The target is an MmcQ/YjbR family DNA-binding protein from Iodobacter.

Target sequence: MDIEATKNYCRSLAGASEKVFAAPANIHVFYVGDKQFAWFKTSQPEQGRLSIRSAAERFLELTDQEGIKPARYMQRFHWISISDLTSKESGFIRMLIDESYQKAFSNLTKKTQKNIKPVNS

Starting nanobody, numbered sequentially along the chain: QVQLVESGGGLVQAGDSLRLSCAASGRTVRFVAMGWFRQAPGKERERVASIGVYEDTTDYADSVKGRFTISRDNAKRTLYLQMNTLKPEDTAVYYCAAMNEYFEFYWGQGTQVTVSS

Structure prediction before any mutation:
């Protein structure tokens, strides 16, 4: 999936916000409420590398796939990194982002959930 | 609330070794990564080495690979940098850094390392 198209997909999600952290982190983070659901590496090597949160039970399955590895420093929290985003099917990438978003959303307070999704809270 | 305090800097000759230490205090912040950065006069601060808190994954700048070793002591919340085969180009202020799960960095005051030829 194209890197900028993937960022635009993250922006389109209900209640999404974003922040760029300069050096030394060099990361572009997407949030729902105060919870992170996606990061993009902004520096080389692997500029544009996507990291998302996986379910604990999917972590080993996903990190066994080519081009998917545990996110650096965040393995304990079951974050995964996709090293070459452009080599992956867009439907697969959107599905992974949706799962990470839903996990972050589910960790918000019920009040915050209703504020973001008043029909579906 | 978090303090990082570096020690172990000094003046040495090329080929010498030094060991830097960084003590972390403060109980309310959990770090996911720690590292050493350096800044030479007129240059930008650069990463030297980093280590993961939970998985102990290490990473090094190319200029220091094979010469420097990062390590930590979890019980004492202390970070180390063993610097072997020092070169004049290693001369810089060395900073301890830690990062939390929100990508916020915490910095020490820095310690001077000077390597004479």
């Amino acid at each position: 999936m194209d890197i900028e198209a993937t960022k635009n997909y993250c922006r389109s999600l209900a209640g999404a916000s974003e922040k760029v952290f300069a050096a030394p982190a060099n990361i572009h983070v997407f949030y729902v409420g105060d919870k992170q659901f996606a990061w993009f590496k902004t520096s080389q090597p692997e500029q544009g590398r996507l990291s998302i949160r996986s379910a604990a039970e999917r972590f080993l399955e996903l990190t066994d796939q080519e081009g998917i590895k545990p996110a650096r420093y965040m393995q304990r929290f079951h974050w995964i990194s996709i090293s070459d985003l452009t080599s992956k099917e867009s439907g697969f990438i959107r599905m992974l982002i949706d799962e990470s978003y839903q996990k972050a959303f589910s960790n918000l307070t019920k009040k915050t959930q209703k504020n973001i999704k008043p029909v579906n809270s | 609330q978090v303090q990082l305090v570096e020690s172990g800097g000094g003046l040495v000759q090329a080929g010498d070794s030094l060991r830097l230490s960084c003590a972390a205090s403060g109980r309310t912040v959990r770090f996911v990564a720690m590292g050493w950065f350096r800044q030479a006069p007129g240059k930008e601060r650069e990463r030297v080495a980093s280590i993961g808190v939970y998985e102990d994954t290490t990473d090094y700048a190319d200029s220091v690979k094979g010469r420097f070793t990062i390590s930590r002591d979890n019980a004492k919340r202390t970070l180390y940098l063993q610097m072997n085969t020092l070169k004049p180009e290693d001369t810089a202020v060395y900073y301890c850094a830690a990062m939390n799960e929100y990508f916020e960095f915490y910095w020490g005051q820095g310690t001077q390392v000077t390597v004479s030829s």

All structures and binding changes here are computed predictions, not measurements.

## Step 1: Position 105

Q: Is replacing the binder's Phe105 with Asn an upgrade or a downgrade for binding?

A: A large predicted downgrade. This CDR3 ring rests on the target's loop residues Pro24 and Ala25, and with Asn the binder cannot be placed reliably. A small polar amide probably covers that nonpolar patch poorly.

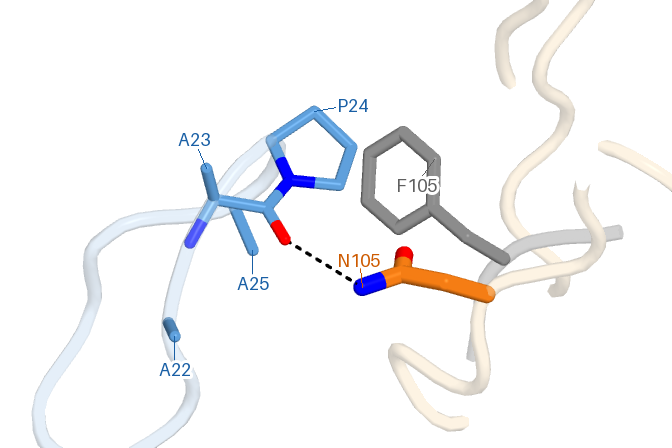
Phe105 to Asn, with the old side chain gray, the new one orange and target residues, including Pro24 and Ala25, blue. Throughout, dashed lines are the polar contacts of just the one model drawn; the text goes by what most predictions agree on, which may be fewer bonds.

## Step 2: Positions 52 and 103

Q: Are Gly52 to Asn and Phe103 to Tyr together favourable or unfavourable?

A: Strongly unfavourable in the prediction, with no dependable binding arrangement. Gly52 in CDR2 grazes the target's Tyr73, while Phe103 in CDR3 sits against its strand residues Phe21, Ile27, Val29, Gln36 and Trp39. Either larger replacement might cause crowding, but their effects cannot be separated.

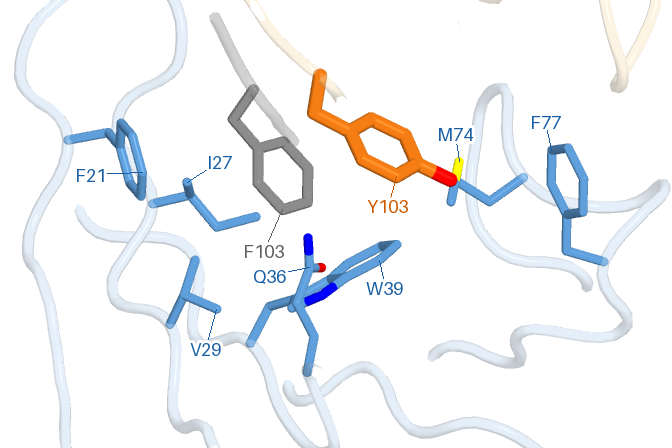
Phe103 to Tyr, overlaid on the earlier pose, near the target's Phe21, Ile27, Val29 and Trp39.

## Step 3: Position 33

Q: After Ala33 to Leu, how well does this binder bind?

A: Probably about as well as before. Both CDR1 side chains touch the target's Tyr73, but the binder's Ser50 loses its hydrogen bond to that tyrosine, perhaps offsetting any extra packing. Ala33 stays.

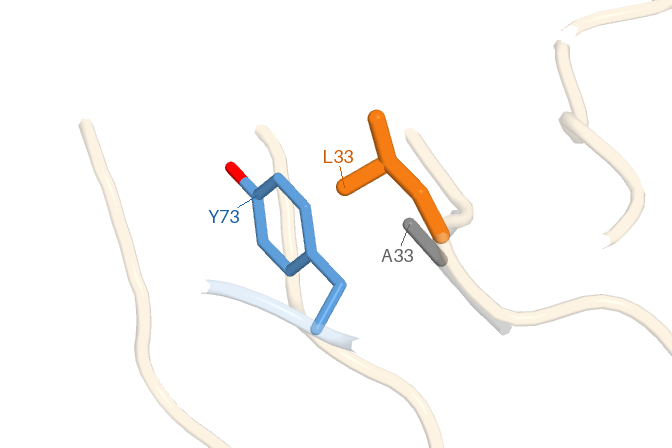
Ala33 to Leu beside the target's Tyr73.

## Step 4: Position 105

Q: Is the Phe105 to Leu variant an upgrade or a downgrade?

A: A steep predicted downgrade, leaving the binder's placement uncertain. Leu is still hydrophobic, which suggests that the target's Pro24 and Ala25 favour the flat face or longer reach of Phe.

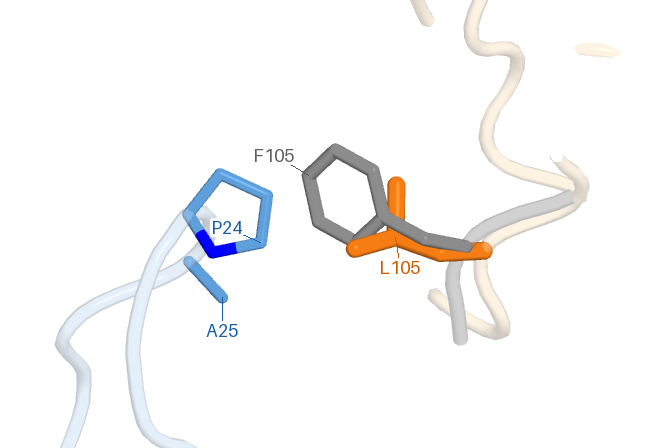
Phe105 to Leu, overlaid on the earlier pose, beside the target's Pro24 and Ala25.

## Step 5: Position 103

Q: Is Phe103 to His favourable or unfavourable for binding?

A: Neither; it is predicted to be neutral. His keeps contact with the target's Ile27 and Trp39, loses Phe21 and Val29, and hydrogen-bonds to Gln36. The new bond may make up for the lost packing. Phe103 stays.

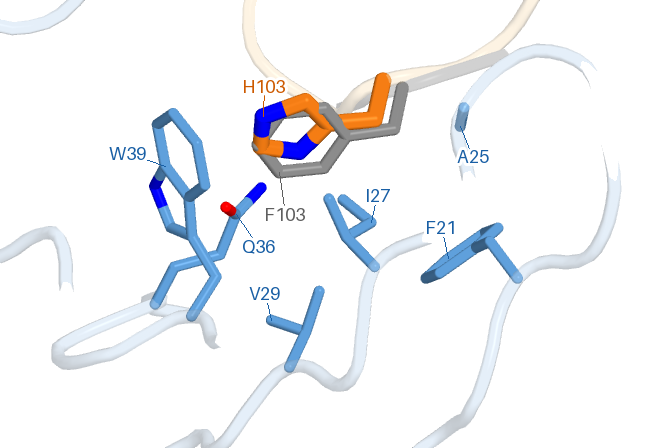
Phe103 to His near the target's Ile27, Gln36 and Trp39.

## Step 6: Positions 50 and 54

Q: After Ser50 to Thr and Tyr54 to Ile, how well does the nanobody bind?

A: Probably far less well, and no convincing complex emerges. In the running best, these CDR2 residues both meet a target loop: Ser50 hydrogen-bonds to its Tyr73, and Tyr54 lies against its Arg76 and Phe77. A branched side chain could fit poorly at either site.

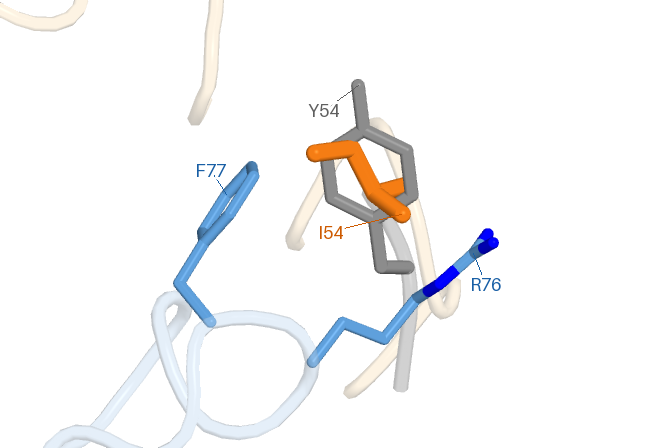
Tyr54 to Ile beside the target's Arg76 and Phe77.

## Step 7: Position 103

Q: For binding to the target, is Phe103 to Gln an upgrade or a downgrade?

A: A predicted downgrade. Gln hydrogen-bonds to the target's Gln36 and Trp39 and touches Trp39 and Met74, but gives up Phe21, Ile27 and Val29. The binder shifts: its Val32, Tyr54 and Phe105 lose the target's Tyr73, Phe77 and Pro24, respectively. New contacts through the binder's Val32, Arg45 and Met99 apparently do not compensate, so a ring at 103 may help seat the whole interface.

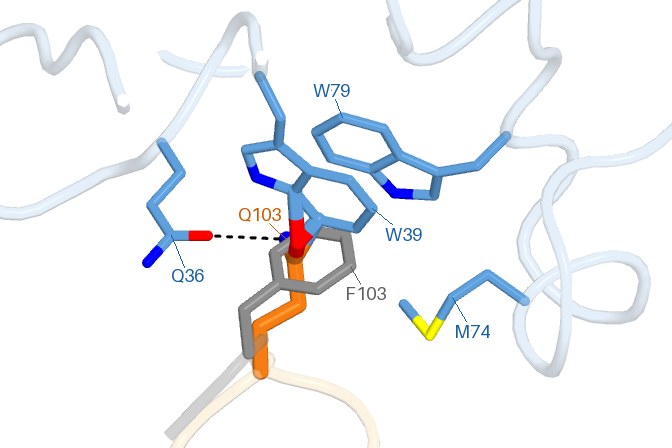
Phe103 to Gln, with the old binder overlaid on the new pose, near the target's Gln36, Trp39 and Met74.

## Step 8: Position 54

Q: Does Tyr54 to Arg count as favourable or unfavourable?

A: It is predicted to be very unfavourable, with no trustworthy placement. Tyr lies against the target's Arg76 and Phe77, so Arg probably sacrifices aromatic packing while bringing positive charges together.

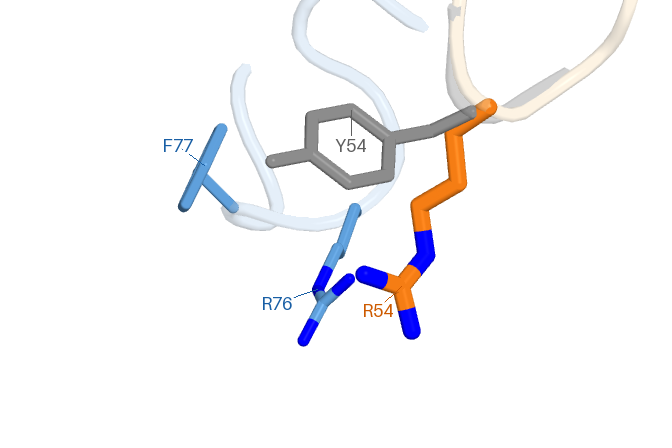
Tyr54 to Arg, overlaid on the earlier pose, beside the target's Arg76 and Phe77.

## Step 9: Position 32

Q: How well does the binder bind after Val32 to Thr?

A: Probably much less well, and its position becomes uncertain. Val32 in CDR1 nestles against the target's Tyr73 and Met74. Thr has nearly the same shape, so the likely cost is a hydroxyl where a methyl meets nonpolar surface.

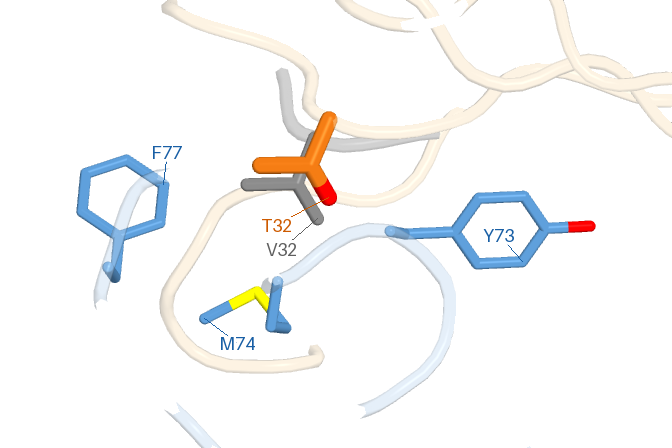
Val32 to Thr near the target's Tyr73, Met74 and Phe77.

## Step 10: Positions 32 and 54

Q: Is Val32 to Ser with Tyr54 to Lys an upgrade or a downgrade?

A: A major predicted downgrade, without a reliable complex. Ser offers little nonpolar surface to the target's Tyr73 and Met74, and Lys would bring positive charge toward its Arg76. Either or both could be responsible.

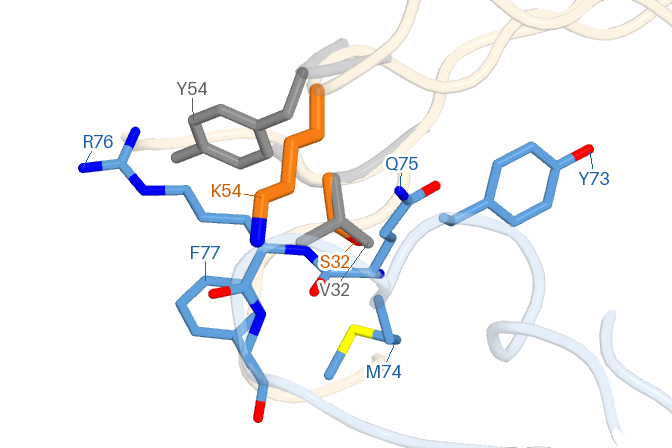
Val32 to Ser and Tyr54 to Lys, overlaid on the earlier pose, along the target's Tyr73 through Phe77.

## Step 11: Positions 55 and 101

Q: Are Glu55 to Asp and Glu101 to Arg together favourable or unfavourable?

A: Strongly favourable in the prediction, and both enter the running best. In CDR2, Glu55 leans on the target's Tyr73 and hydrogen-bonds to its backbone, whereas Asp only brushes Tyr73 and Gln75. In CDR3, Glu101 hardly engages the target, whereas Arg contacts Met74 and uses its own backbone to hydrogen-bond to Gln36. The binder's Phe103 loses its Gln36 contact. The long Arg side chain may supply useful packing, but neither replacement is tested alone.

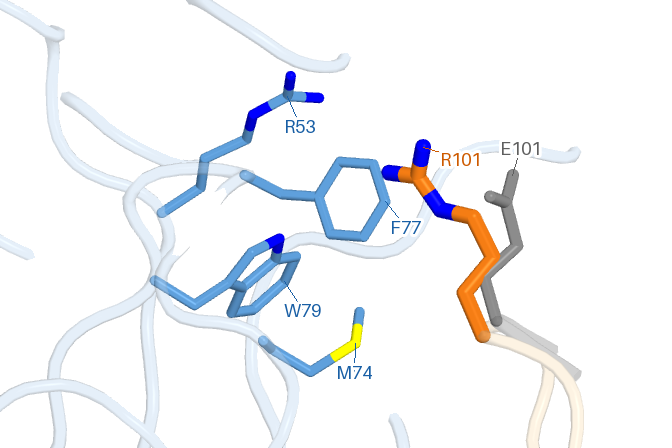
Glu101 to Arg near the target's Arg53, Met74, Phe77 and Trp79.

## Step 12: Positions 54 and 59

Q: After Tyr54 to Arg and Asp59 to Asn, how well does this binder bind?

A: Probably far less well than the running best, with no clear binding arrangement. Asn removes a CDR2 negative charge that lies against the target's Arg72. However, Arg54 alone is already damaging in step 8, so the cost of Asn is unknown.

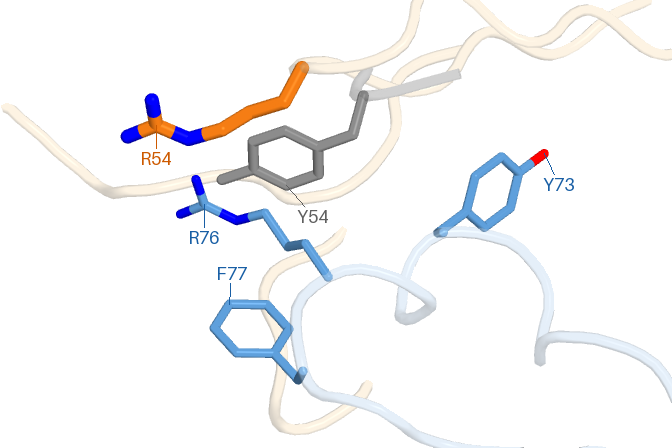
Tyr54 to Arg near the target's Tyr73, Arg76 and Phe77.

## Step 13: Position 30

Q: Is the Arg30 to Glu variant an upgrade or a downgrade?

A: A predicted upgrade, and Glu30 joins the running best. Arg30 in CDR1 sits near the target's equally positive Arg76, while Glu forms a salt bridge with it. Exchanging repulsion for attraction probably helps. The binder's Phe103 also gains contact with the target's Met74.

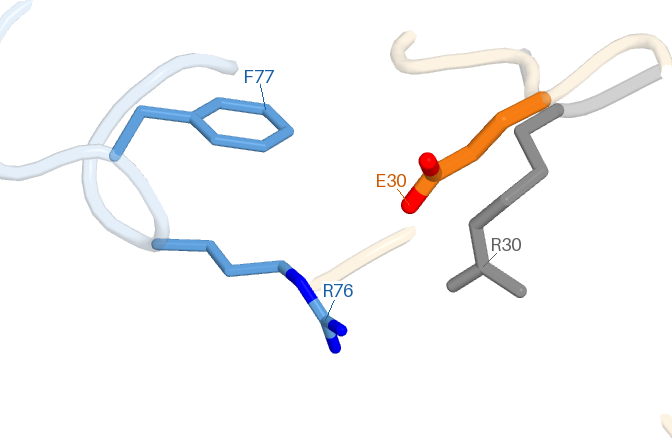
Arg30 to Glu beside the target's Arg76 and Phe77.

## Step 14: Positions 30 and 105

Q: Is Glu30 to Ser with Phe105 to Asn favourable or unfavourable?

A: Very unfavourable as modelled, with no settled placement. The pair removes the acid facing the target's Arg76 and the ring covering its Pro24 and Ala25. Step 1 suggests that Asn105 alone could account for the drop.

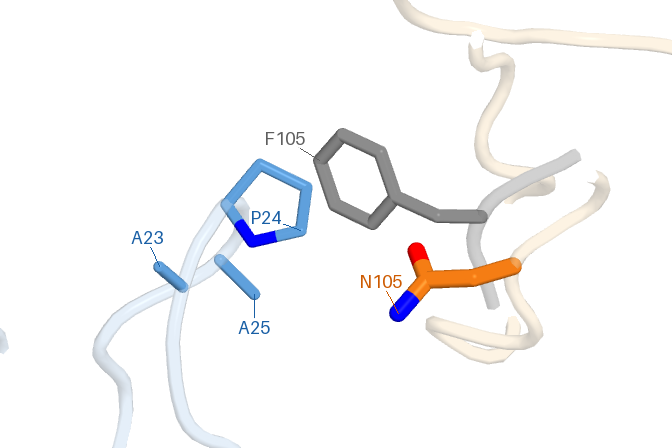
Phe105 to Asn beside the target's Ala23, Pro24 and Ala25.

## Step 15: Position 56

Q: After Asp56 to Gly, how well does the nanobody bind?

A: Probably about as well as before, so Asp56 stays. Neither residue at this CDR2 position consistently touches the target. The salt bridge from the binder's Glu30 to the target's Arg76 disappears, hinting that step 13 may owe more to removing repulsion than to the bridge itself.

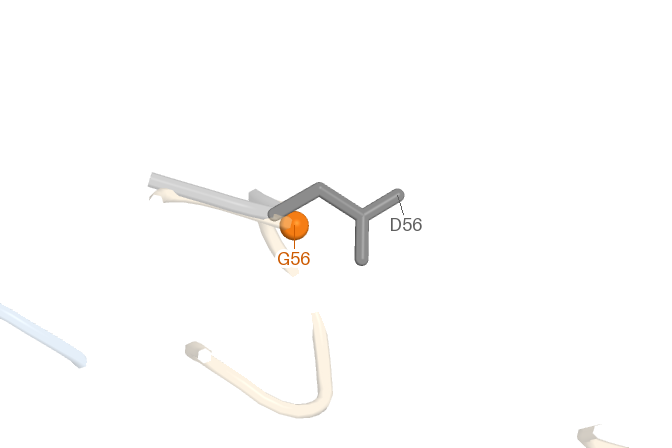
Asp56 to Gly, with no target residue close enough to draw.

## Step 16: Positions 51 and 59

Q: Do Ile51 to Pro and Asp59 to Tyr make an upgrade or a downgrade?

A: A large predicted downgrade, with no credible complex. Ile51 only skims the target's Tyr73, but Pro could distort the CDR2 backbone. Tyr59 cannot keep the salt bridge to the target's Arg72. Either change might explain the loss.

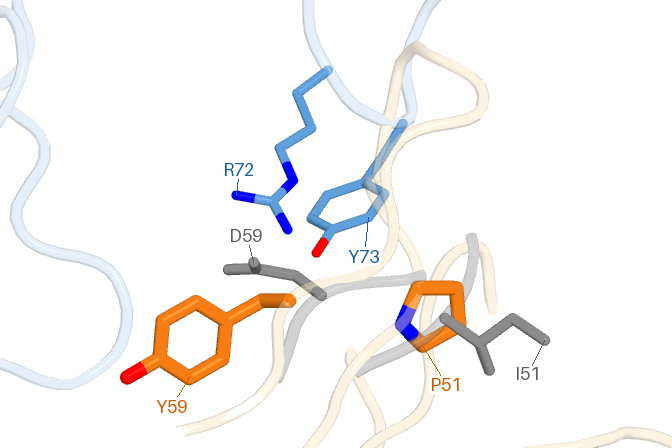
Asp59 to Tyr and Ile51 to Pro, overlaid on the earlier pose, near the target's Arg72 and Tyr73.

## Step 17: Position 103

Q: Is Phe103 to Asp favourable or unfavourable for binding?

A: It is predicted to be highly unfavourable, leaving the binding arrangement unresolved. Phe meets the target's Phe21, Ile27, Val29, Trp39 and Met74. A short charged group would probably fill this hydrophobic site poorly and pay heavily for shedding water.

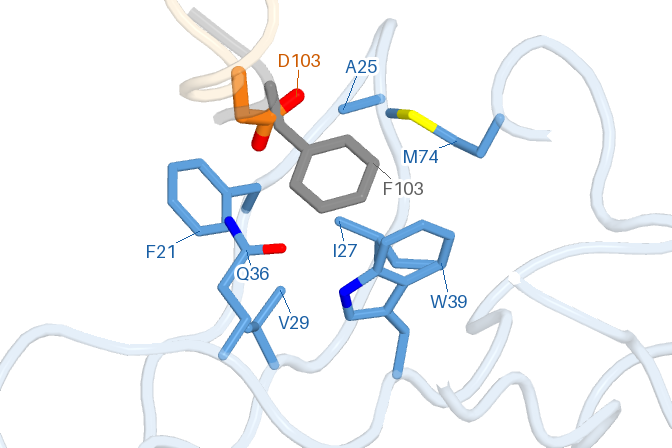
Phe103 to Asp, overlaid on the earlier pose, near the target's Phe21, Ile27, Val29, Trp39 and Met74.

## Step 18: Positions 59 and 105

Q: How well does the binder bind after Asp59 to Ala and Phe105 to Tyr?

A: Probably much less well, and it cannot be positioned with confidence. Ala gives up the salt bridge to the target's Arg72, while Tyr adds a hydroxyl to the ring facing its Pro24 and Ala25. Their separate costs are unknown.

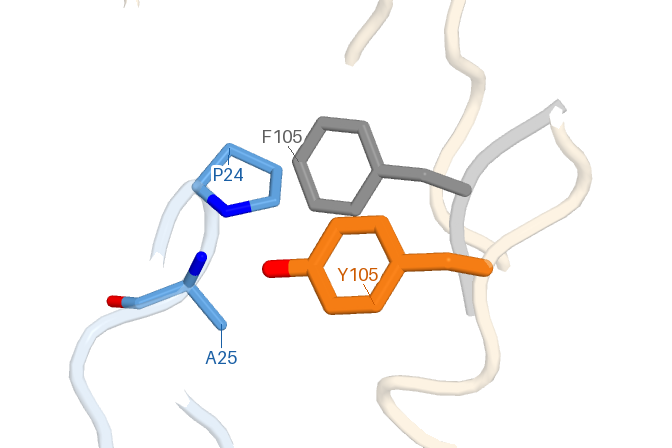
Phe105 to Tyr beside the target's Pro24 and Ala25.

## Step 19: Position 101

Q: Is Arg101 to His an upgrade or a downgrade?

A: A large predicted downgrade. In the running best, Arg101 lies against the target's Met74 and Phe77, despite the nearby positive Arg53. His keeps Met74 and hydrogen-bonds through its backbone to Gln36, but loses Phe77. The binder's Glu30 and Phe103 also lose their links to the target's Arg76 and Met74, respectively. The reach of Arg may matter more than its charge.

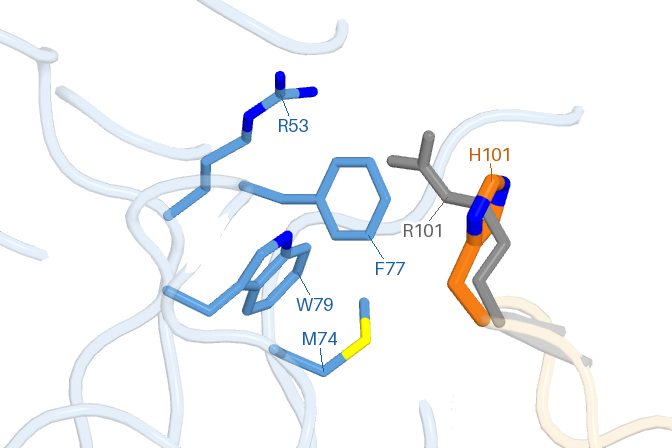
Arg101 to His near the target's Arg53, Met74, Phe77 and Trp79.

## What this target wants

The best design overall carries Arg30 to Glu, Glu55 to Asp and Glu101 to Arg. It is predicted to bind far better than the start, with moderate confidence in the modelled interface.

Final sequence: QVQLVESGGGLVQAGDSLRLSCAASGRTVEFVAMGWFRQAPGKERERVASIGVYDDTTDYADSVKGRFTISRDNAKRTLYLQMNTLKPEDTAVYYCAAMNRYFEFYWGQGTQVTVSS

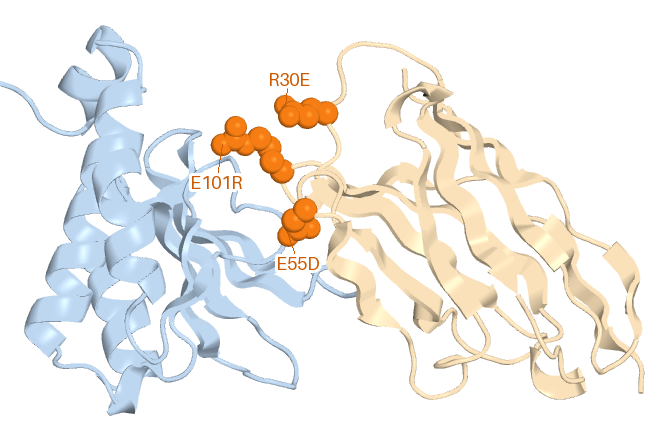
The final complex, with the target pale blue, the binder pale orange and side chains that differ from the start as orange spheres.

The predictions favour a ring at binder position 103 against the target's hydrophobic strands, with Phe and His about equal. They favour Phe105 over the target's Pro24 and Ala25, where the binder's framework Phe37 and Trp107 also meet the proline. Along the target loop from Arg72 to Phe77, they prefer nonpolar Val32, aromatic Tyr54 and the long Arg101, which arrives together with Asp55.

Glu30 is preferred to Arg opposite the target's Arg76. The binder's Asp59 and Ser50 supply polar partners for the target's Arg72 and Tyr73, though neither is tested alone. The predictions argue against positive charge near the target's Arg76 and, on the binder, against a hydroxyl at 32, His at 101, Gln or Asp at 103, and Leu or Asn at 105.